User: The target is a glycosyltransferase family 4 protein from Methanosarcinales, possibly just one domain of it. The site spans an N-terminal strand, nearby loops and a helix, and the binder is a nanobody.

Target sequence: MRILMLNYEYPPLGGGGSNACKYILKEFAKKNLEVDLVTSSSVNTFETEKMGSTISIYKLPVNKKDIHYWTQREIITYSLKAHSFIKNITKFRGSCS

Starting nanobody: DVQLVESGGGLVQAGGSLRVSCAASGRTFSLIAMGWFRQAPGKEREFVAAIIRIGGITYYADSVKGRFTISRDSAKNTVYLQMNSLKPEDTAVYYCAADGQVIIIDDELYFGGEYWGQGTQVTVSS

Predicted complex (target, then binder):
Amino acid sequence: MRILMLNYEYPPLGGGGSNACKYILKEFAKKNLEVDLVTSSSVNTFETEKMGSTISIYKLPVNKKDIHYWTQREIITYSLKAHSFIKNITKFRGSCS
Amino acid sequence: DVQLVESGGGLVQAGGSLRVSCAASGRTFSLIAMGWFRQAPGKEREFVAAIIRIGGITYYADSVKGRFTISRDSAKNTVYLQMNSLKPEDTAVYYCAADGQVIIIDDELYFGGEYWGQGTQVTVSS
Repeated sequence: MRILMLNYEYPPLGGGGSNACKYILKEFAKKNLEVDLVTSSSVNTFETEKMGSTISIYKLPVNKKDIHYWTQREIITYSLKAHSFIKNITKFRGSCS
Repeated sequence: DVQLVESGGGLVQAGGSLRVSCAASGRTFSLIAMGWFRQAPGKEREFVAAIIRIGGITYYADSVKGRFTISRDSAKNTVYLQMNSLKPEDTAVYYCAADGQVIIIDDELYFGGEYWGQGTQVTVSS
């Protein structure tokens, strides 16, 4: 079983909602659940992060201007890129570590 | 600080139609999913339908497929549930739910009800 999480913000982006996302991932990691998170990059390049051995975090570039405020254009960019990315997510699992 | 307000519930005869609405206010751009759950007397709350921002993908419970249609008006931050061919078994309180994140397992959507509305009663008489 592999879990897909979609959340456009993850630290350092955003505030309370992004911190909650990180907390949930830590709990999933403690349970050895395999999770892919598809979120946004704060530095406007594609990035990856690992949390423990089972969590892969994929950060999509959205042309972010301010790490604390979201525009509708940025959310639309995330939505389009995430849609495309999740169709091809198996290509990134083995190569991103 | 998202608030959800349902409207459009009421009494309808079996075979009829009803449209319920859920208006979101506050930090609505943070929401990835909006959808509907329902709870009939003496039963557990059950998923009905949802729509996610990513790809505009919709999800339906098997019991409502083909009869219910969920749609979103992003300009108004409102989701609609069009309920056609209603049956007495559809009688329930319908709750709007929204979430800033979603979980997908085997093409099934799960979202944790981060925000809930107050519910609107739908009663289908025979």

How do they meet?

Advisor: The binder's CDR3 runs along the target strand, with Val102 and Ile104 forming backbone hydrogen bonds to target Leu6 and Leu4. CDR1 lies by target Tyr8 and Trp70, and CDR2 faces the helix from Ile75 to His83. Numbering is sequential along each chain, without an antibody scheme. All structures and binding effects here are model predictions, so experiments could differ. Each mutant is compared with its parent, the best design so far.

User: Would G55Y in CDR2 hurt how this binder sticks to the target?

Advisor: Yes, it's predicted to hurt badly. The binder's Gly55 only grazes target His83, and with tyrosine there the binder has no reliable placement. The ring may be too bulky beside the helix.

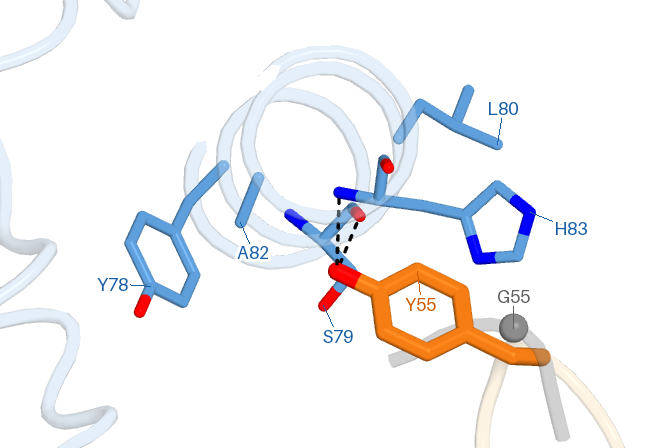
G55Y near target Tyr78, Ser79, Ala82 and His83, with the old side chain gray, the new one orange and target residues blue. Each close-up shows one of several predicted models, with close polar atoms joined by dashes; only those that persist from model to model count as bonds in the text.

User: Comment on whether G55T favours or disfavours binding.

Advisor: It strongly disfavours predicted binding. Threonine is much smaller than tyrosine, yet the binder's position is again uncertain. Perhaps the loop needs a backbone shape that glycine adopts easily.

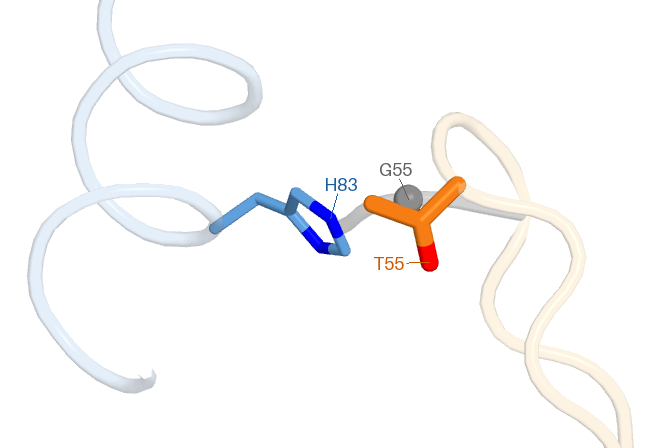
G55T beside target His83.

User: True or false: F29Y with I104T would boost affinity.

Advisor: False; predicted affinity falls steeply. In the parent, binder Phe29 rests against target Trp70 and Ile104 against target Leu4. The mutant has no dependable docking arrangement. Both mutations add a hydroxyl at a hydrophobic contact, which may be costly, but their effects can't be separated.

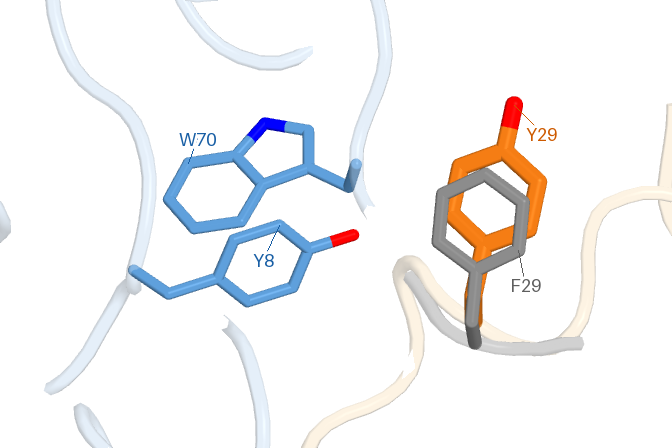
F29Y near target Tyr8 and Trp70, with the mutant overlaid on the parent's pose.

User: Does G100N in CDR3 help or hurt?

Advisor: It's predicted to help a great deal. Binder Gly100 brushes target Leu6 and Asn7, and asparagine just as lightly brushes Asn7 and Tyr8. Binder Phe29 trades its Trp70 contact and backbone hydrogen bond to Tyr8 for contacts with target Thr71 and Gln72, while binder Arg53 leaves target Ile75. These shifts don't readily explain the gain; asparagine may steady CDR3. This mutant becomes the parent.

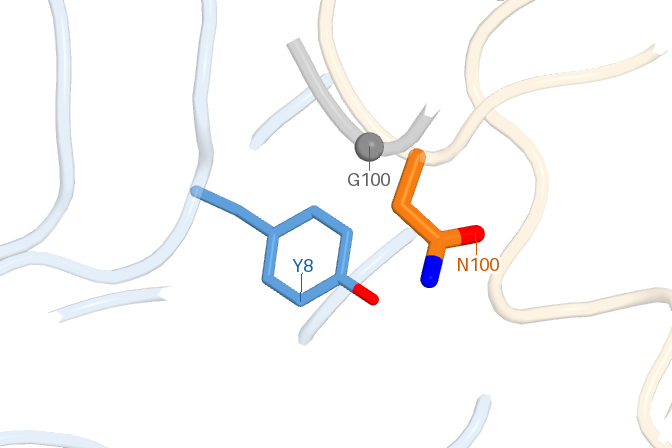
G100N beside target Tyr8.

User: With Asn100 in place, would G55Y hurt binding?

Advisor: Yes, it's predicted to hurt severely. The faint contact between binder Gly55 and target His83 again gives way to an uncertain placement of the whole binder.

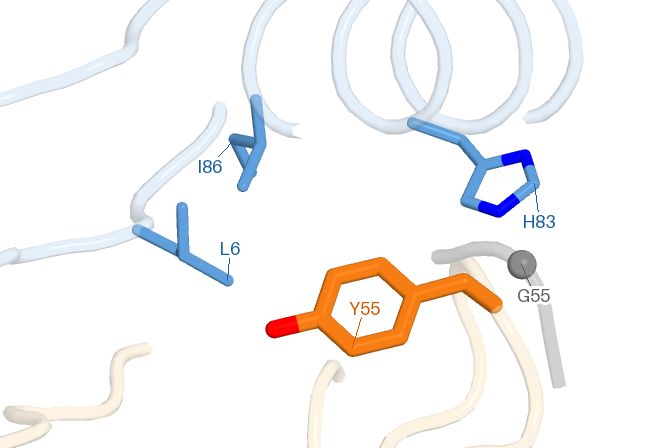
G55Y near target Leu6, His83 and Ile86.

User: Comment on whether G55S favours or disfavours binding.

Advisor: It sharply disfavours modelled binding. Even serine, replacing the glycine by target His83, leaves the binder without a clear docking position. Large size alone therefore seems unlikely to be the problem.

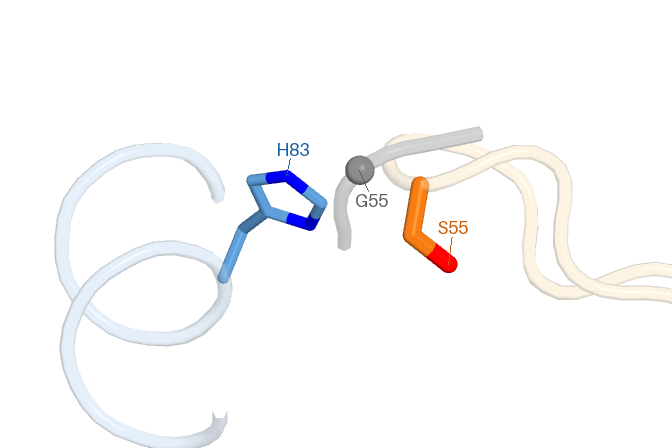
G55S beside target His83.

User: True or false: I32L in CDR1 would boost affinity.

Advisor: True, predicted affinity goes up. Both side chains lie against target Tyr8, but in the mutant, binder Asp106 gains backbone and side-chain hydrogen bonds to the backbone of target Arg2. Leucine's different branching may seat the binder so that the strand pairing extends. I32L joins G100N in the parent.

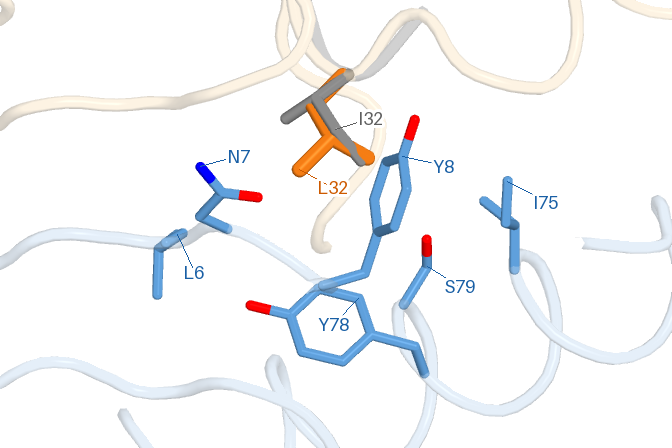
I32L among target Leu6, Asn7, Tyr8, Ile75, Tyr78 and Ser79.

User: Does S30I in CDR1 help or hurt?

Advisor: Neither, in the predictions. Like serine, isoleucine hydrogen-bonds to target Tyr8 through its backbone. It also reaches target Ile75, and binder Asn100 settles against Tyr8, but these additions bring no clear benefit. The parent stays.

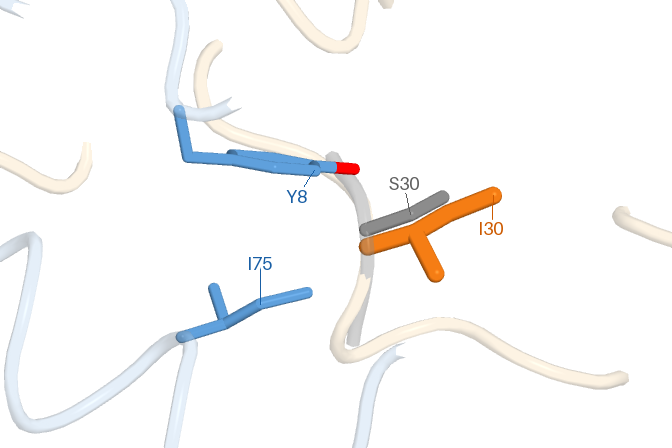
S30I near target Tyr8 and Ile75.

User: Would S30R with V102G hurt binding?

Advisor: Yes, the predicted loss is large. Binder Arg30 adds a salt bridge to target Glu9, a side-chain hydrogen bond to Tyr8 and contact with Ile75. Binder Gly102 keeps the backbone bond to target Leu6 but loses valine's hydrophobic contact, and Asp106 lets go of target Arg2. Glycine may loosen the paired strand, though neither mutation is tested alone.

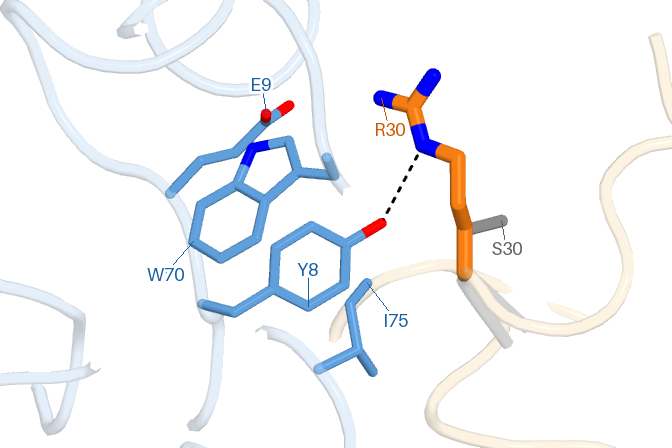
S30R near target Tyr8, Glu9, Trp70 and Ile75.

User: Comment on whether F29M favours or disfavours binding.

Advisor: It disfavours predicted binding. In this parent, binder Phe29 touches target Trp70, Thr71, Gln72 and Ile75. Methionine keeps all but Trp70, and new contacts elsewhere, at target Tyr8 and Tyr78, don't compensate. A rigid ring probably fits this surface better than a flexible chain.

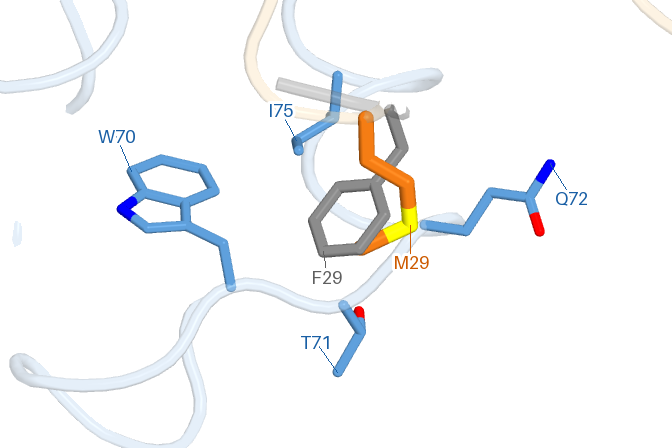
F29M against target Trp70, Thr71, Gln72 and Ile75.

User: True or false: G55N would boost affinity.

Advisor: False; modelled affinity drops sharply. Asparagine makes fuller contact with target His83 than glycine does, binder Ile54 gains a backbone hydrogen bond to it, and binder Leu32 reaches target Leu6 and Tyr78. Binder Arg53, however, loses target Ser79. The added contacts may come at the price of a strained CDR2.

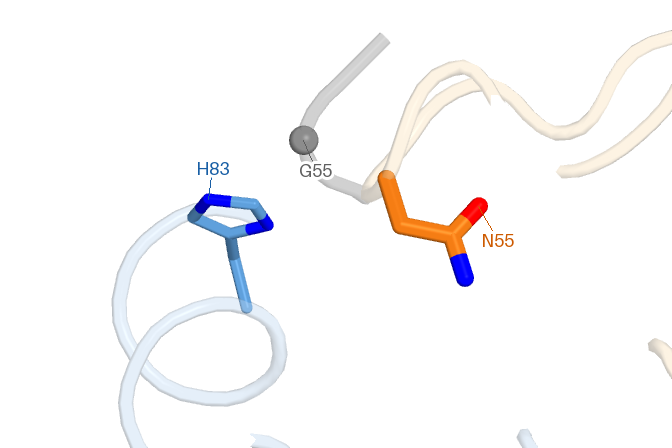
G55N beside target His83.

User: Does S30I together with G112A help or hurt?

Advisor: The pair is predicted to help. Binder residue 30 keeps its backbone bond to target Tyr8, and CDR3 residue 112 has no lasting target contact as glycine or alanine. S30I alone is neutral on this same parent, which points to G112A, by itself or in combination. Contacts don't explain the gain, but alanine might stiffen the loop. Both mutations carry forward.

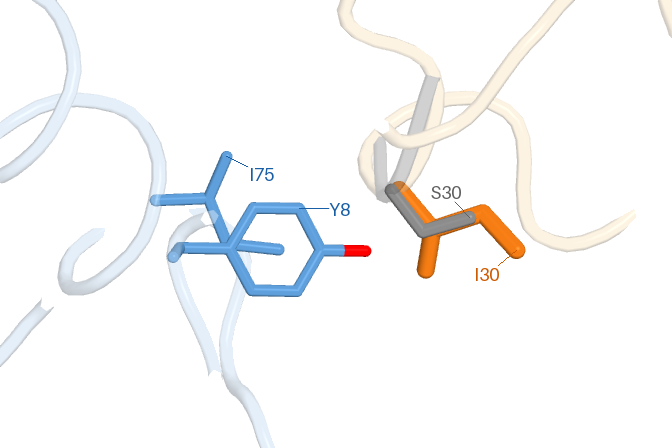
S30I near target Tyr8 and Ile75.

User: Would I30K hurt binding?

Advisor: No, the predictions show no real effect. Lysine preserves the backbone bond to target Tyr8 and adds contact with target Ile75. That bond needs no particular side chain, which may explain the tolerance. The parent keeps Ile30.

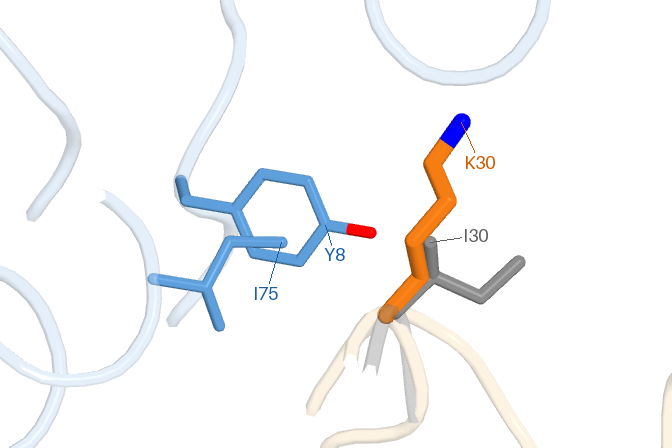
I30K near target Tyr8 and Ile75.

User: Comment on whether G55L with I105V favours or disfavours binding.

Advisor: The pair disfavours computed binding. Binder Leu55 leans on target His83, but its neighbours Arg53 and Ile54 lose contacts with target Ser79, Ala82 and His83. New CDR1 contacts at target Trp70 and Ile75 don't make up for it. Binder Val105 retains isoleucine's contacts with target Met1 and Ile3. The other position 55 mutants make G55L the likelier cause, though I105V may contribute.

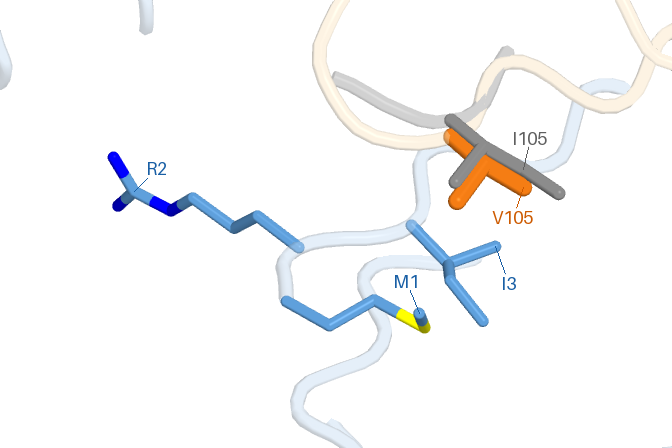
I105V near target Met1, Arg2 and Ile3.

User: True or false: L32F with I103R would boost affinity.

Advisor: False; expected affinity goes down. Binder Phe32 reaches beyond target Tyr8 to Ile75, Tyr78 and Ser79, but binder Ile30 loses its bond to Tyr8, and Arg53 and Ile54 leave Ser79. Binder Arg103, like the isoleucine it replaces, only skims the target. The ring may crowd its neighbours, but arginine's share is unknown.

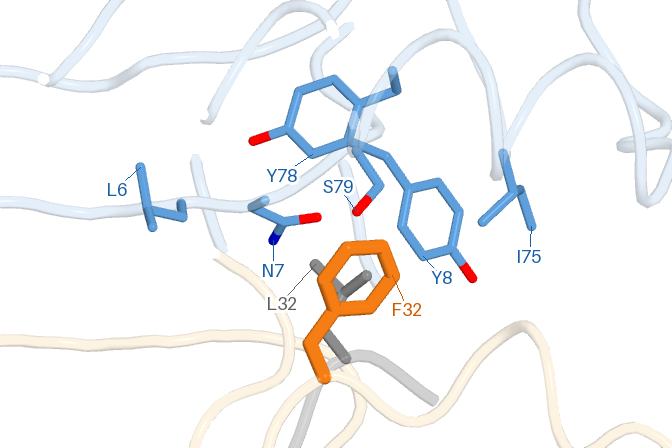
L32F among target Leu6, Asn7, Tyr8, Ile75, Tyr78 and Ser79.

User: Does I30A with I105N help or hurt?

Advisor: It hurts predicted binding. Binder Ala30 keeps the backbone bond to target Tyr8, and Asn105 still lies against target Met1 and Ile3, so the contacts alone don't explain it. A polar amide may suit those hydrophobic partners poorly, although neither mutation is isolated.

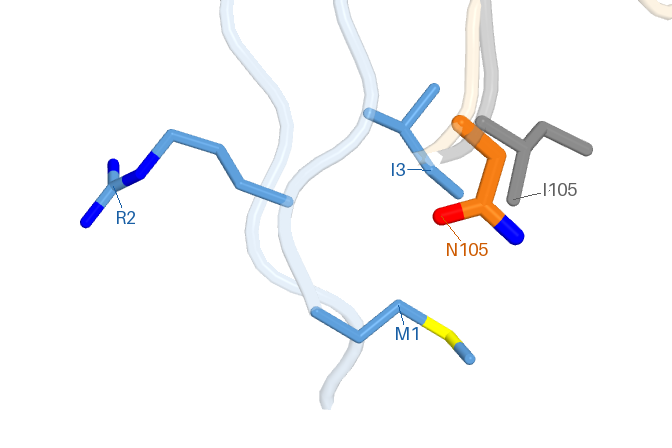
I105N near target Met1, Arg2 and Ile3.

User: Now that the parent has Ile30 and Ala112, would G55N hurt binding?

Advisor: Yes, it's predicted to hurt. Asparagine again presses against target His83, binder Ile54 gains its backbone bond there, and binder Arg53 loses target Ser79. CDR1 picks up contacts with target Trp70 and Ile75, yet glycine still fares better, consistent with a loop that accommodates side chains poorly here.

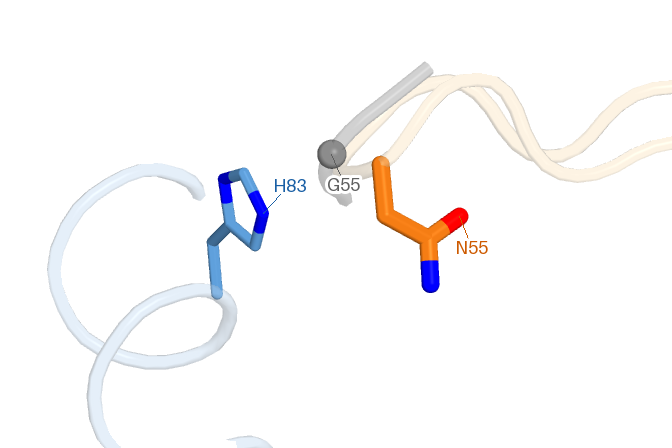
G55N beside target His83.

User: Comment on whether Q101W with I104V favours or disfavours binding.

Advisor: The pair disfavours modelled binding. Binder Trp101 spreads over target Met5, Asn7 and Ile24 but lacks glutamine's hydrogen bond to Asn7. Binder Val104 keeps the backbone bond and side-chain contact with target Leu4, while Asp106 loses target Met1 and Arg2. The end of the paired strand seems to loosen, and either mutation could be responsible.

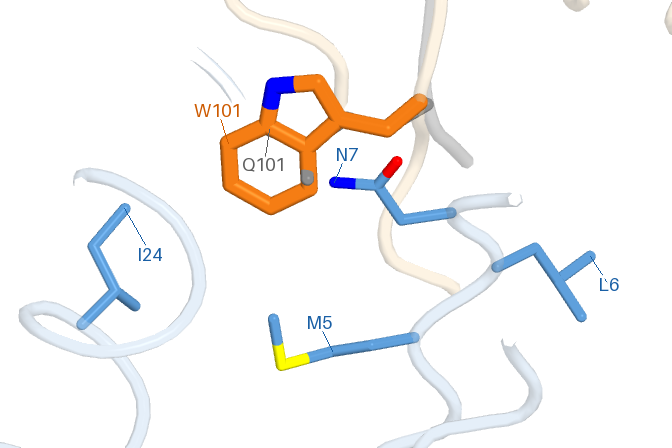
Q101W near target Met5, Leu6, Asn7 and Ile24.

User: True or false: L32S would boost affinity.

Advisor: False; predicted affinity falls a long way. Leucine sits firmly against target Tyr8, whereas serine hardly reaches it. Binder Ile30 now touches that residue but loses its backbone bond to it, and binder Ile54 adds contact with target Tyr78. A small polar side chain probably leaves this hydrophobic space underfilled.

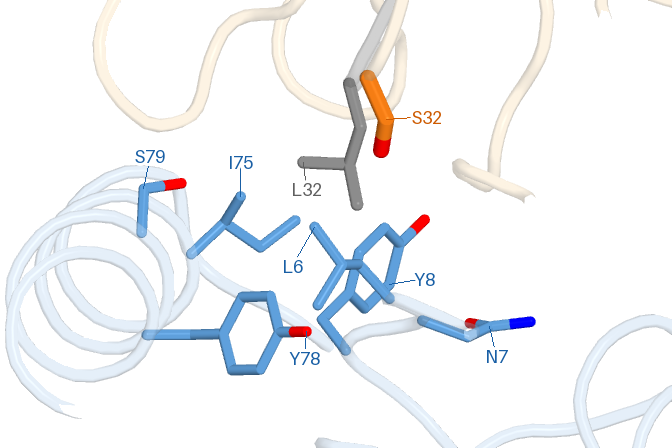
L32S among target Leu6, Asn7, Tyr8, Ile75, Tyr78 and Ser79.

User: Which design comes out best overall?

Advisor: The one carrying S30I, I32L, G100N and G112A. It is predicted to bind far better than the starting nanobody, with a confidently modelled interface.

Its sequence: DVQLVESGGGLVQAGGSLRVSCAASGRTFILLAMGWFRQAPGKEREFVAAIIRIGGITYYADSVKGRFTISRDSAKNTVYLQMNSLKPEDTAVYYCAADNQVIIIDDELYFAGEYWGQGTQVTVSS

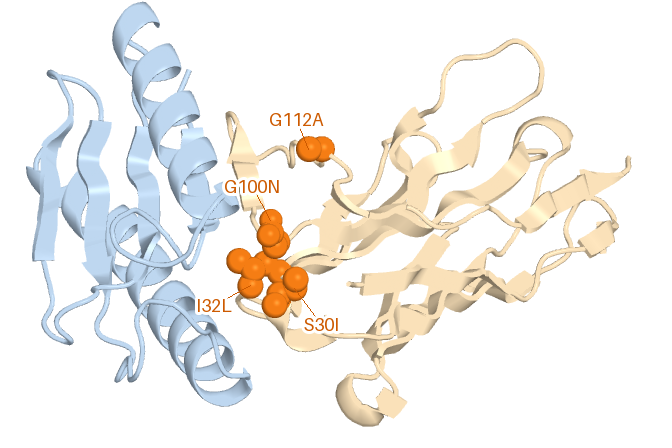
The whole final complex, with the target pale blue, the binder pale orange and side chains that differ from the start as orange spheres.

User: What does this target want from a binder?

Advisor: The predictions favour a CDR3 that pairs with the target's N-terminal strand. Binder Val102, Ile104 and Asp106 hydrogen-bond to the backbone of target Leu6, Leu4 and Arg2. Hydrophobic side chains at 102, 104 and 105 cover target Leu6, Leu4, Met1 and Ile3, and binder Gln101 supplies a polar partner for target Asn7. Support for these side chains is tentative, because they change only in double mutants. Asparagine is strongly preferred to glycine at binder position 100, and alanine may help at 112, though neither makes much contact.

In CDR1, the predictions favour phenylalanine at 29, against target Thr71, Gln72 and Ile75, and a medium-sized hydrophobic residue at 32, best leucine, against target Tyr8. Position 30 bonds through its backbone and accepts serine, isoleucine or lysine. In CDR2, they favour keeping Gly55, with Arg53 and Ile54 resting on the target helix from Ser79 to His83.

They weigh against every replacement tried for binder Gly55, against methionine at 29 and against serine at 32. They also caution against chasing extra contacts, since several mutants touch more of the target and are still predicted to bind less well.